User: The target is the flavodoxin-like domain of Gibberella zeae NADPH-dependent diflavin oxidoreductase 1: VLVLYGSETGNAQDMAEELGRICQRLHFKSRVEELDVVDLNALLQPKFVIFVISTTGQGDMPHNSLLFWKRLLRKKLPPGCLASVNYTTFGLGDSTYLKFNWAARKLNRRLDQLGAATFIDPYEADEQFPDGLDGSFVRWTGRLY

The starting antibody Fv is: VH: QVQLQESGPGLVKPSETLSLTCTVSGFFSRFARSHWVRQAPGKGLEWLGVINSTGKTKYNTPFTSRLTISVDTSKNQFSLKLSSVTAADTAVYYCARHTIAGLSHWGQGTLVTVSS VL: EIVLTQSPDFQSVTPKEKVTITCRASQSVRDVLHWYQQKPDQSPKLLIKHDDHLNSGIPSRFSGSGSGTDFTLTINSLEAEDAATYYCQQFISSSLTFGQGTKLEIK

Predicted structure:
């Protein structure tokens, strides 16, 4: 399992690292990396890819995911080049913003365009939920088991 | 909701270690990050450092040799130790936490005076 | 290291006037700039998050604008309760800094 994160303030990073520890406790080989550290062919190696990504207040990708996002947007990428990729996303957002979880939504759309398939439904966490981001994390990780 | 409260001695002698604890009540997020910020009398806000729930820290550069921040998740607490204090370390010390936005939750602050 | 420079350091203002406070960053902070209000003997309070989004419970007379290196906090019709010190703050790459503060007093 490859866990990739995009984070401005560290919250998505902390969540991705906890997810990596959970995967190891479940006896999966797991790796946690910053999005901008990997290239696109790194997505093809693992059986499952999990994206943990926050959205900035203007709907933009986090600063440590911009290079990855630029690579993903290249028009020269062959259709279906990610067809072997099984992925999901966990988005961190705040519904008081107009562009709620926009980074995760853009990522989902582009990955699907390139042929990737979800192995569980993407999840959009909302800081406004009564149990905050933690409740969303517990609910979503329950679906991974 | 989340509430933060600083505790510790209000008077510390020069050259000794200033030690404070922040207790978090209400919902304690494992994915929020915990900060210490201080304010000398009549001065602006000065960030000291941050810790996450697994104990990973980052300190403001001037404090890297004197500052230790720690966390005890079983007690919903995080702590500050600042060694070798001088009168320049007299300040109101705040704990604060952030999520995906800025520092949304602050303690009430505690004045620590460094004096003989 | 990113330095935030506020202007002015101090301003004496008349109620119902429009007040503008600026914050200049030494390098781009994109859209990750927040504003805080600190009243005398109180903790700071988050006013504006991500340049221009009002925090919950903040009156609509407050607004924020700007991006990159130049940011502005505006109080559109100053009230007596707005007398406070205002700080801008950024945390690009988990490096957190505050501006030096702008103190507003009522004439």
């Amino acid at each position: 399992v490859l866990v990739l994160y995009g984070s401005e303030t560290g919250n998505a990073q902390d969540m991705a690292e906890e997810l990596g520890r959970i995967c190891q406790r479940l006896h999966f080989k797991s790796r946690v990396e910053e999005l901008d550290v990997v290239d696109l062919n790194a997505l093809l190696q693992p059986k499952f890819v999990i994206f943990v990504i926050s959205t900035t207040g203007q709907g933009d990708m986090p600063h440590n995911s911009l290079l990855f996002w630029k690579r993903l947007l290249r028009k020269k990428l062959p259709p279906g080049c990610l067809a072997s990729v099984n992925y999901t996303t966990f988005g961190l957002g705040d519904s008081t913003y107009l562009k709620f979880n926009w980074a995760a939504r853009k990522l989902n759309r582009r990955l699907d365009q390139l042929g990737a398939a979800t192995f569980i439904d993407p999840y959009e966490a909302d800081e406004q939920f009564p149990d905050g981001l933690d409740g969303s994390f517990v609910r979503w990780t329950g679906r991974l088991y | 909701q989340v509430q933060l409260q600083e505790s510790g001695p209000g008077l510390v002698k020069p050259s000794e270690t200033l030690s404070l604890t922040c207790t978090v009540s209400g919902f304690f997020s494992r994915f929020a990050r915990s900060h210490w910020v201080r304010q000398a009398p009549g001065k602006g806000l000065e960030w000291l450092g941050v810790i996450n729930s697994t104990g990973k820290t980052k300190y403001n550069t001037p404090f890297t040799s004197r500052l230790t921040i720690s966390v005890d998740t079983s007690k919903n607490q995080f702590s500050l130790k600042l060694s070798s204090v001088t009168a320049a370390d007299t300040a109101v010390y705040y704990c604060a936490r952030h999520t995906i936005a800025g520092l949304s939750h602050w303690g009430q602050g505690t004045l620590v005076t460094v004096s003989s | 290291e990113i330095v935030l420079t506020q202007s002015p350091d101090f301003q004496s203002v008349t109620p119902k006037e429009k007040v503008t406070i600026t914050c200049r960053a030494s390098q781009s902070v994109r859209d990750v700039l927040h504003w805080y209000q600190q009243k005398p003997d109180q903790s700071p309070k988050l006013l504006i998050k991500h340049d221009d989004h009002l925090n919950s419970g903040i009156p609509s007379r407050f607004s924020g604008s700007g991006s990159g290196t130049d940011f502005t906090l505006t109080i559109n019709s100053l009230e007596a309760e707005d007398a406070a010190t205002y700080y801008c703050q950024q945390f690009i790459s988990s490096s957190l800094t505050f501006g030096q503060g702008t103190k507003l007093e009522i004439k």

Where do they meet?

Advisor: At target loops around Thr9, Gly57, Tyr97 and Glu127, and helices bearing the acidic Asp14, Glu18 and Asp134. The structures are computer models, and every binding effect is predicted from them, not measured. Numbering is sequential along each chain; antibody residues are marked VH or VL, and unmarked ones are the target's.

User: VH Ile100 lies against Asn11, Leu92, Gly93, Asp94 and Glu127, while VL Val32 grazes Glu8. Would VH Ile100Leu with VL Val32Ser help or hurt?

Advisor: Help, the prediction says, so both enter the working design. VH Leu100 trades Asp94 for Leu133 and loses a backbone hydrogen bond to Asn11; VL Ser32 stays marginal. Leucine may fit this partly nonpolar pocket better, but neither substitution is tested alone.

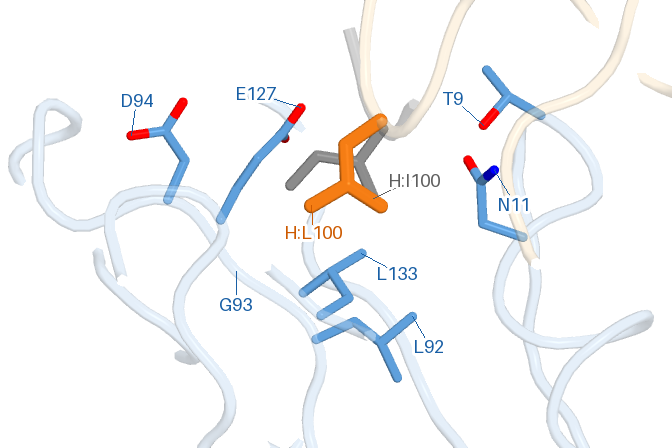
VH Ile100Leu, old side chain gray and new orange, with target Asn11, Leu92, Glu127 and Leu133 in blue. In every panel, a dashed line is a polar contact in that particular model; only those that persist from model to model count as bonds in the text.

User: VL Asp31 hydrogen-bonds to Thr56, Gly57 and Gln58, close to Glu8 and Asp60. Rate VL Asp31His: helps, hurts, or neutral?

Advisor: Helps slightly, as modelled, and it is kept. Histidine rests on Gly57 and Gln58 without those bonds, so relief of charge repulsion probably outweighs their loss.

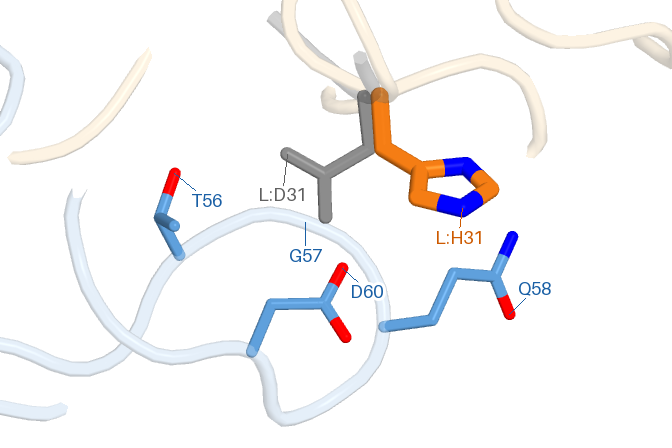
VL Asp31His beside Gly57, Gln58 and Asp60.

User: VL His53 hydrogen-bonds to Thr96 and touches Tyr97. Does the VL His53Phe variant bind more tightly than the working design?

Advisor: No, slightly less tightly, by prediction. Phenylalanine meets Gln58 and Tyr97 but cannot hydrogen-bond to Thr96, a plausible cost.

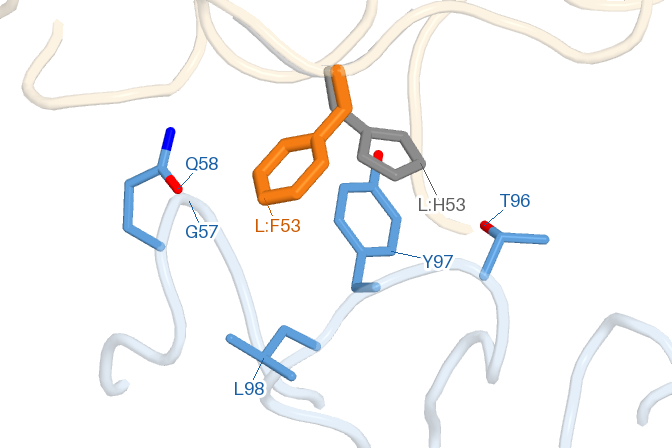
VL His53Phe beside Gln58, Thr96 and Tyr97.

User: Tell me whether VL His53Ile, replacing that same partner of Thr96, affects binding.

Advisor: It seems to: predicted binding probably weakens. Isoleucine retains only Tyr97, again suggesting that the Thr96 bond is useful.

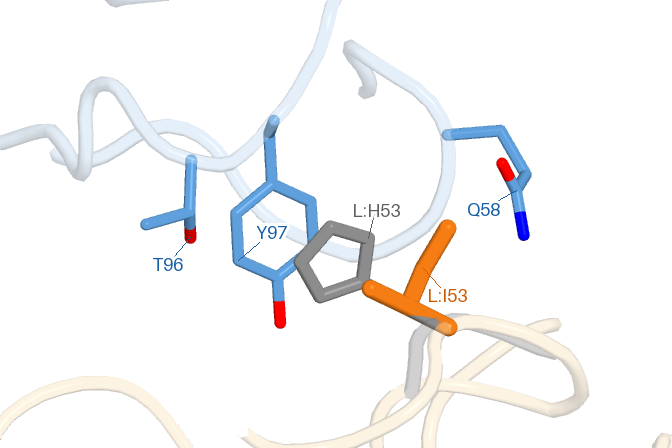
VL His53Ile near Thr96 and Tyr97.

User: VL Asp52 hydrogen-bonds to Gln58. What is the expected outcome of VL Asp52Gln together with VL His53Ile?

Advisor: Probably unchanged binding, so neither is kept. The glutamine leans on Gln58 and the isoleucine on Tyr97. VL Lys49 now bonds to Thr96, perhaps making up for the histidine.

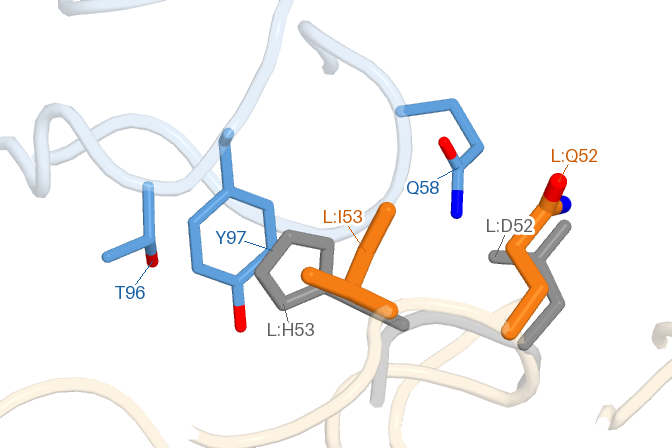
VL Asp52Gln and VL His53Ile with Gln58, Thr96 and Tyr97.

User: VL Lys49 forms a salt bridge with Asp94 and touches Tyr97. Would VL Lys49Met, plus VL His53Lys beside Thr96, help or hurt?

Advisor: Hurt, in the model. VL Lys53 contacts Tyr97 and bonds to Thr96's backbone, but VL Met49 only brushes Tyr97. The lost salt bridge is a likely cause, though this round cannot separate the two.

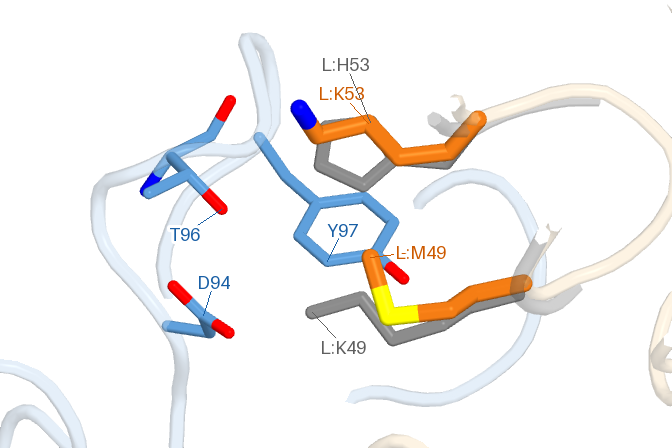
VL Lys49Met and VL His53Lys with Asp94, Thr96 and Tyr97.

User: VH Thr99 hydrogen-bonds to Glu127. Rate VH Thr99Tyr: helps, hurts, or neutral?

Advisor: Neutral, by prediction, so threonine stays. Tyrosine lies against Glu127 and bonds to Asp134 and Leu133's backbone, but a salt bridge from VH Arg30 to Asp134 disappears, possibly cancelling the gain.

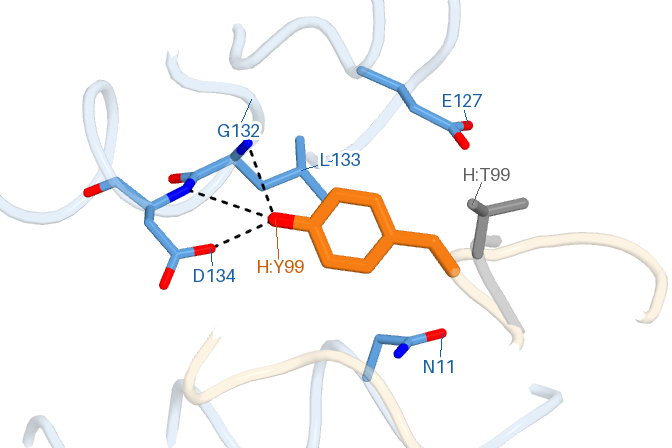
VH Thr99Tyr among Glu127, Leu133 and Asp134.

User: VH His98 touches Thr9 and bonds to its backbone, while VH Thr99 still holds Glu127. Does VH His98Asn with VH Thr99Gly bind more tightly than the working design?

Advisor: Yes, more tightly, as computed, and both carry forward. VH Asn98 hydrogen-bonds to Asn11, and the VH Gly99 backbone to Thr9. Smaller residues may let CDR-H3 settle against this target loop, though the credit belongs to the pair.

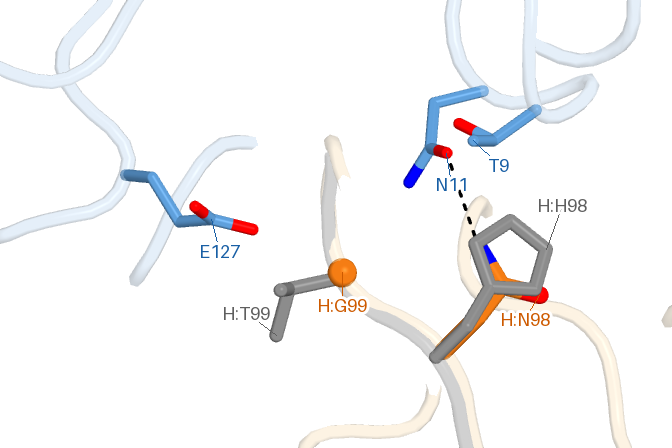
VH His98Asn and VH Thr99Gly with Thr9, Asn11 and Glu127.

User: Tell me whether VH Gly99His, at that backbone contact with Thr9, affects binding.

Advisor: It doesn't appear to in the prediction, so glycine remains. The histidine touches Glu127 and its backbone bonds to Thr9 and Asn11, while VH Asn98 loses its Asn11 bond, perhaps an even trade.

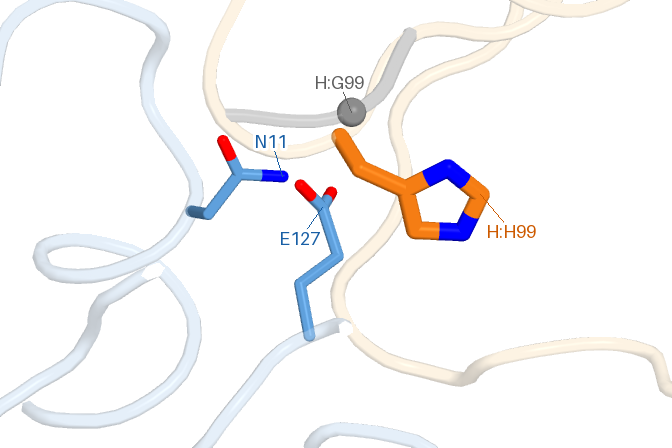
VH Gly99His near Asn11 and Glu127.

User: VL Phe91 rests on Thr9, and VL His53 on Thr96 and Tyr97. What is the expected outcome of VL His53Ile with VL Phe91Ser?

Advisor: Probably diminished binding. The isoleucine keeps only Tyr97, and the serine bonds to Glu8. That bond apparently cannot repay the contacts both positions give up.

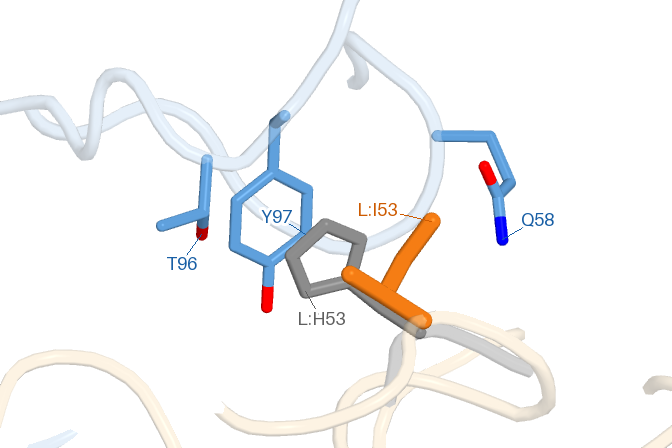
VL His53Ile alongside Gln58, Thr96 and Tyr97.

User: VH Arg30 makes a salt bridge with Glu18 and a backbone bond to Asp134. Would VH Arg30Gln help or hurt?

Advisor: Neither, really, as modelled, so arginine stays. Glutamine hydrogen-bonds to Glu18 and preserves the backbone bond, suggesting that a neutral polar partner suffices.

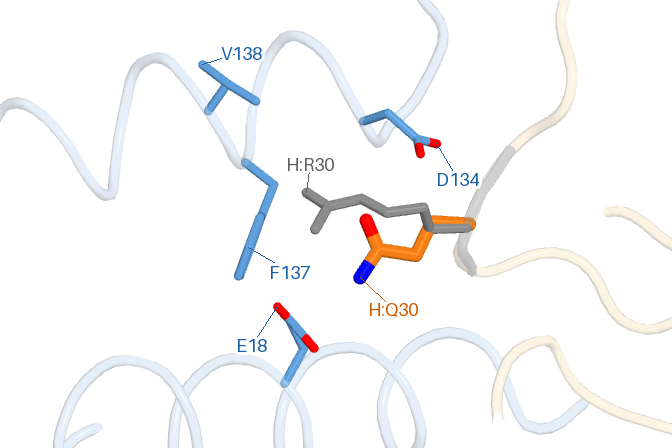
VH Arg30Gln near Glu18 and Asp134.

User: VH Ser29 hydrogen-bonds to Asp134, and VH Phe31 nestles among Asp14, Met15, Glu18, Asp134 and Phe137. Rate VH Ser29Arg with VH Phe31Tyr: helps, hurts, or neutral?

Advisor: Hurts slightly, by prediction. Tyrosine keeps those neighbours and adds a backbone bond to Asp134, which the arginine only skims. Losing the serine's bond and the bridge from VH Arg30 to Glu18 may explain it.

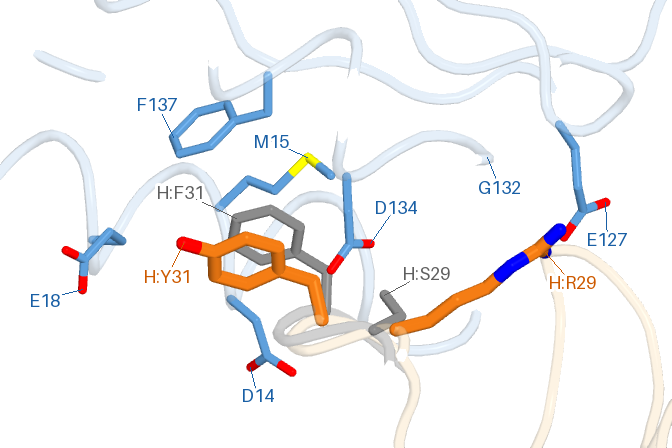
VH Ser29Arg and VH Phe31Tyr with Met15, Glu18, Asp134 and Phe137.

User: VH Asn98 bonds to Asn11, and VH Leu100 sits among Asn11, Leu92, Gly93, Glu127 and Leu133. Does VH Asn98Leu with VH Leu100Val bind more tightly than the working design?

Advisor: No, far less tightly, the model predicts. VH Leu98 touches Thr9 without bonding to Asn11. VH Val100 makes backbone bonds to Thr9 and Glu127 but packs against Glu127 alone. An underfilled pocket and the missing polar contact may both contribute.

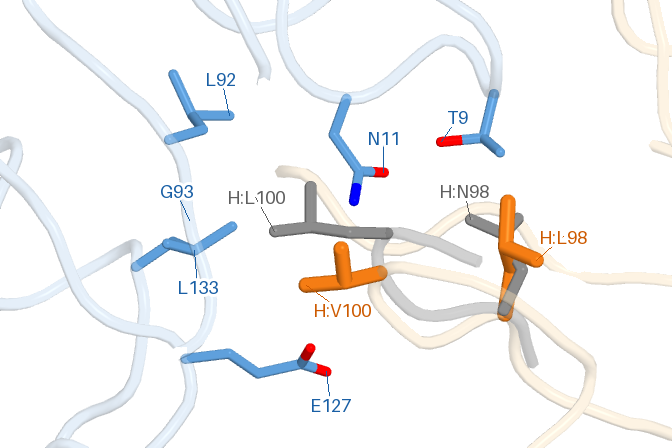
VH Asn98Leu and VH Leu100Val with Thr9, Asn11, Leu92 and Glu127.

User: VH Ala101 scarcely reaches Thr9 and Tyr97. Tell me whether VH Ala101His affects binding.

Advisor: It seems to: predicted binding weakens. The new ring presses on Tyr97, while VL His50 loses its hydrogen bonds to Thr56 and Tyr97. The added bulk probably disturbs that neighbour.

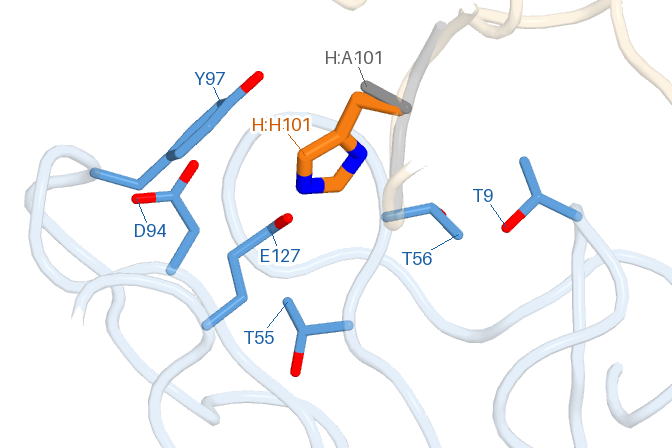
VH Ala101His near Thr9, Thr56 and Tyr97.

User: What is the expected outcome of VL Phe91Ser alone, replacing the ring on Thr9?

Advisor: Probably slightly diminished binding. Serine hardly reaches Glu8 or Thr9, implying that the ring's packing makes a modest contribution.

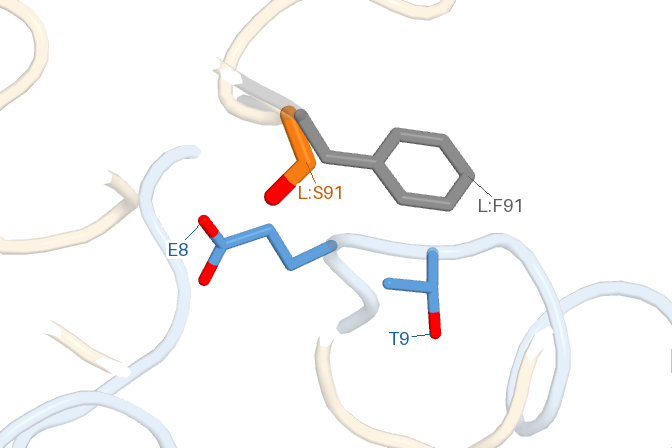
VL Phe91Ser beside Glu8 and Thr9.

User: VH Lys56 forms a salt bridge with Glu17, and VH Leu100 occupies the pocket by Leu92 and Leu133. Would VH Lys56Arg with VH Leu100Asn help or hurt?

Advisor: Hurt, as computed. Arginine preserves the bridge. Asparagine bonds to Thr55's backbone and stays on Glu127 but leaves both target leucines, so lost nonpolar packing is the likelier cause.

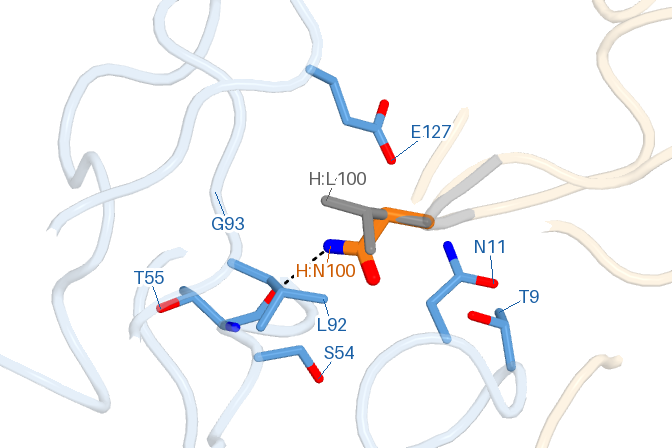
VH Leu100Asn among Thr55, Leu92 and Glu127.

User: Which design ranks best overall?

Advisor: The one carrying VH His98Asn, VH Thr99Gly, VH Ile100Leu, VL Asp31His and VL Val32Ser: VH: QVQLQESGPGLVKPSETLSLTCTVSGFFSRFARSHWVRQAPGKGLEWLGVINSTGKTKYNTPFTSRLTISVDTSKNQFSLKLSSVTAADTAVYYCARNGLAGLSHWGQGTLVTVSS VL: EIVLTQSPDFQSVTPKEKVTITCRASQSVRHSLHWYQQKPDQSPKLLIKHDDHLNSGIPSRFSGSGSGTDFTLTINSLEAEDAATYYCQQFISSSLTFGQGTKLEIK

Its predicted binding is far better than the starting design's, with moderate confidence in the modelled interface.

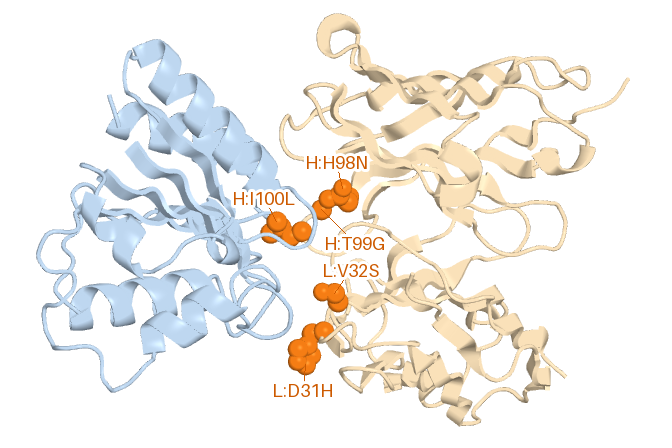
The final complex, target pale blue and binder pale orange, with side chains that differ from the start as orange spheres.

User: What does this target want from a binder?

Advisor: The predictions favor leucine at VH 100, reaching Leu92 and Leu133, and a small polar partner for Asn11 at VH 98, though both conclusions rest on paired substitutions. VH 99 tolerates large side chains, whereas VH 101 does better small. Across the helices, the models place an aromatic ring at VH 31 and polar or basic partners for the acids at VH 29, 30, 33 and 56.

They also favor lysine at VL 49 for Asp94, histidine at VL 53 for Thr96, and a ring at VL 91 over Thr9. They disfavor an acid at VL 31 near Glu8 and Asp60, a shorter or polar residue at VH 100, and bulk that disrupts the hydrogen bonds of VL His50.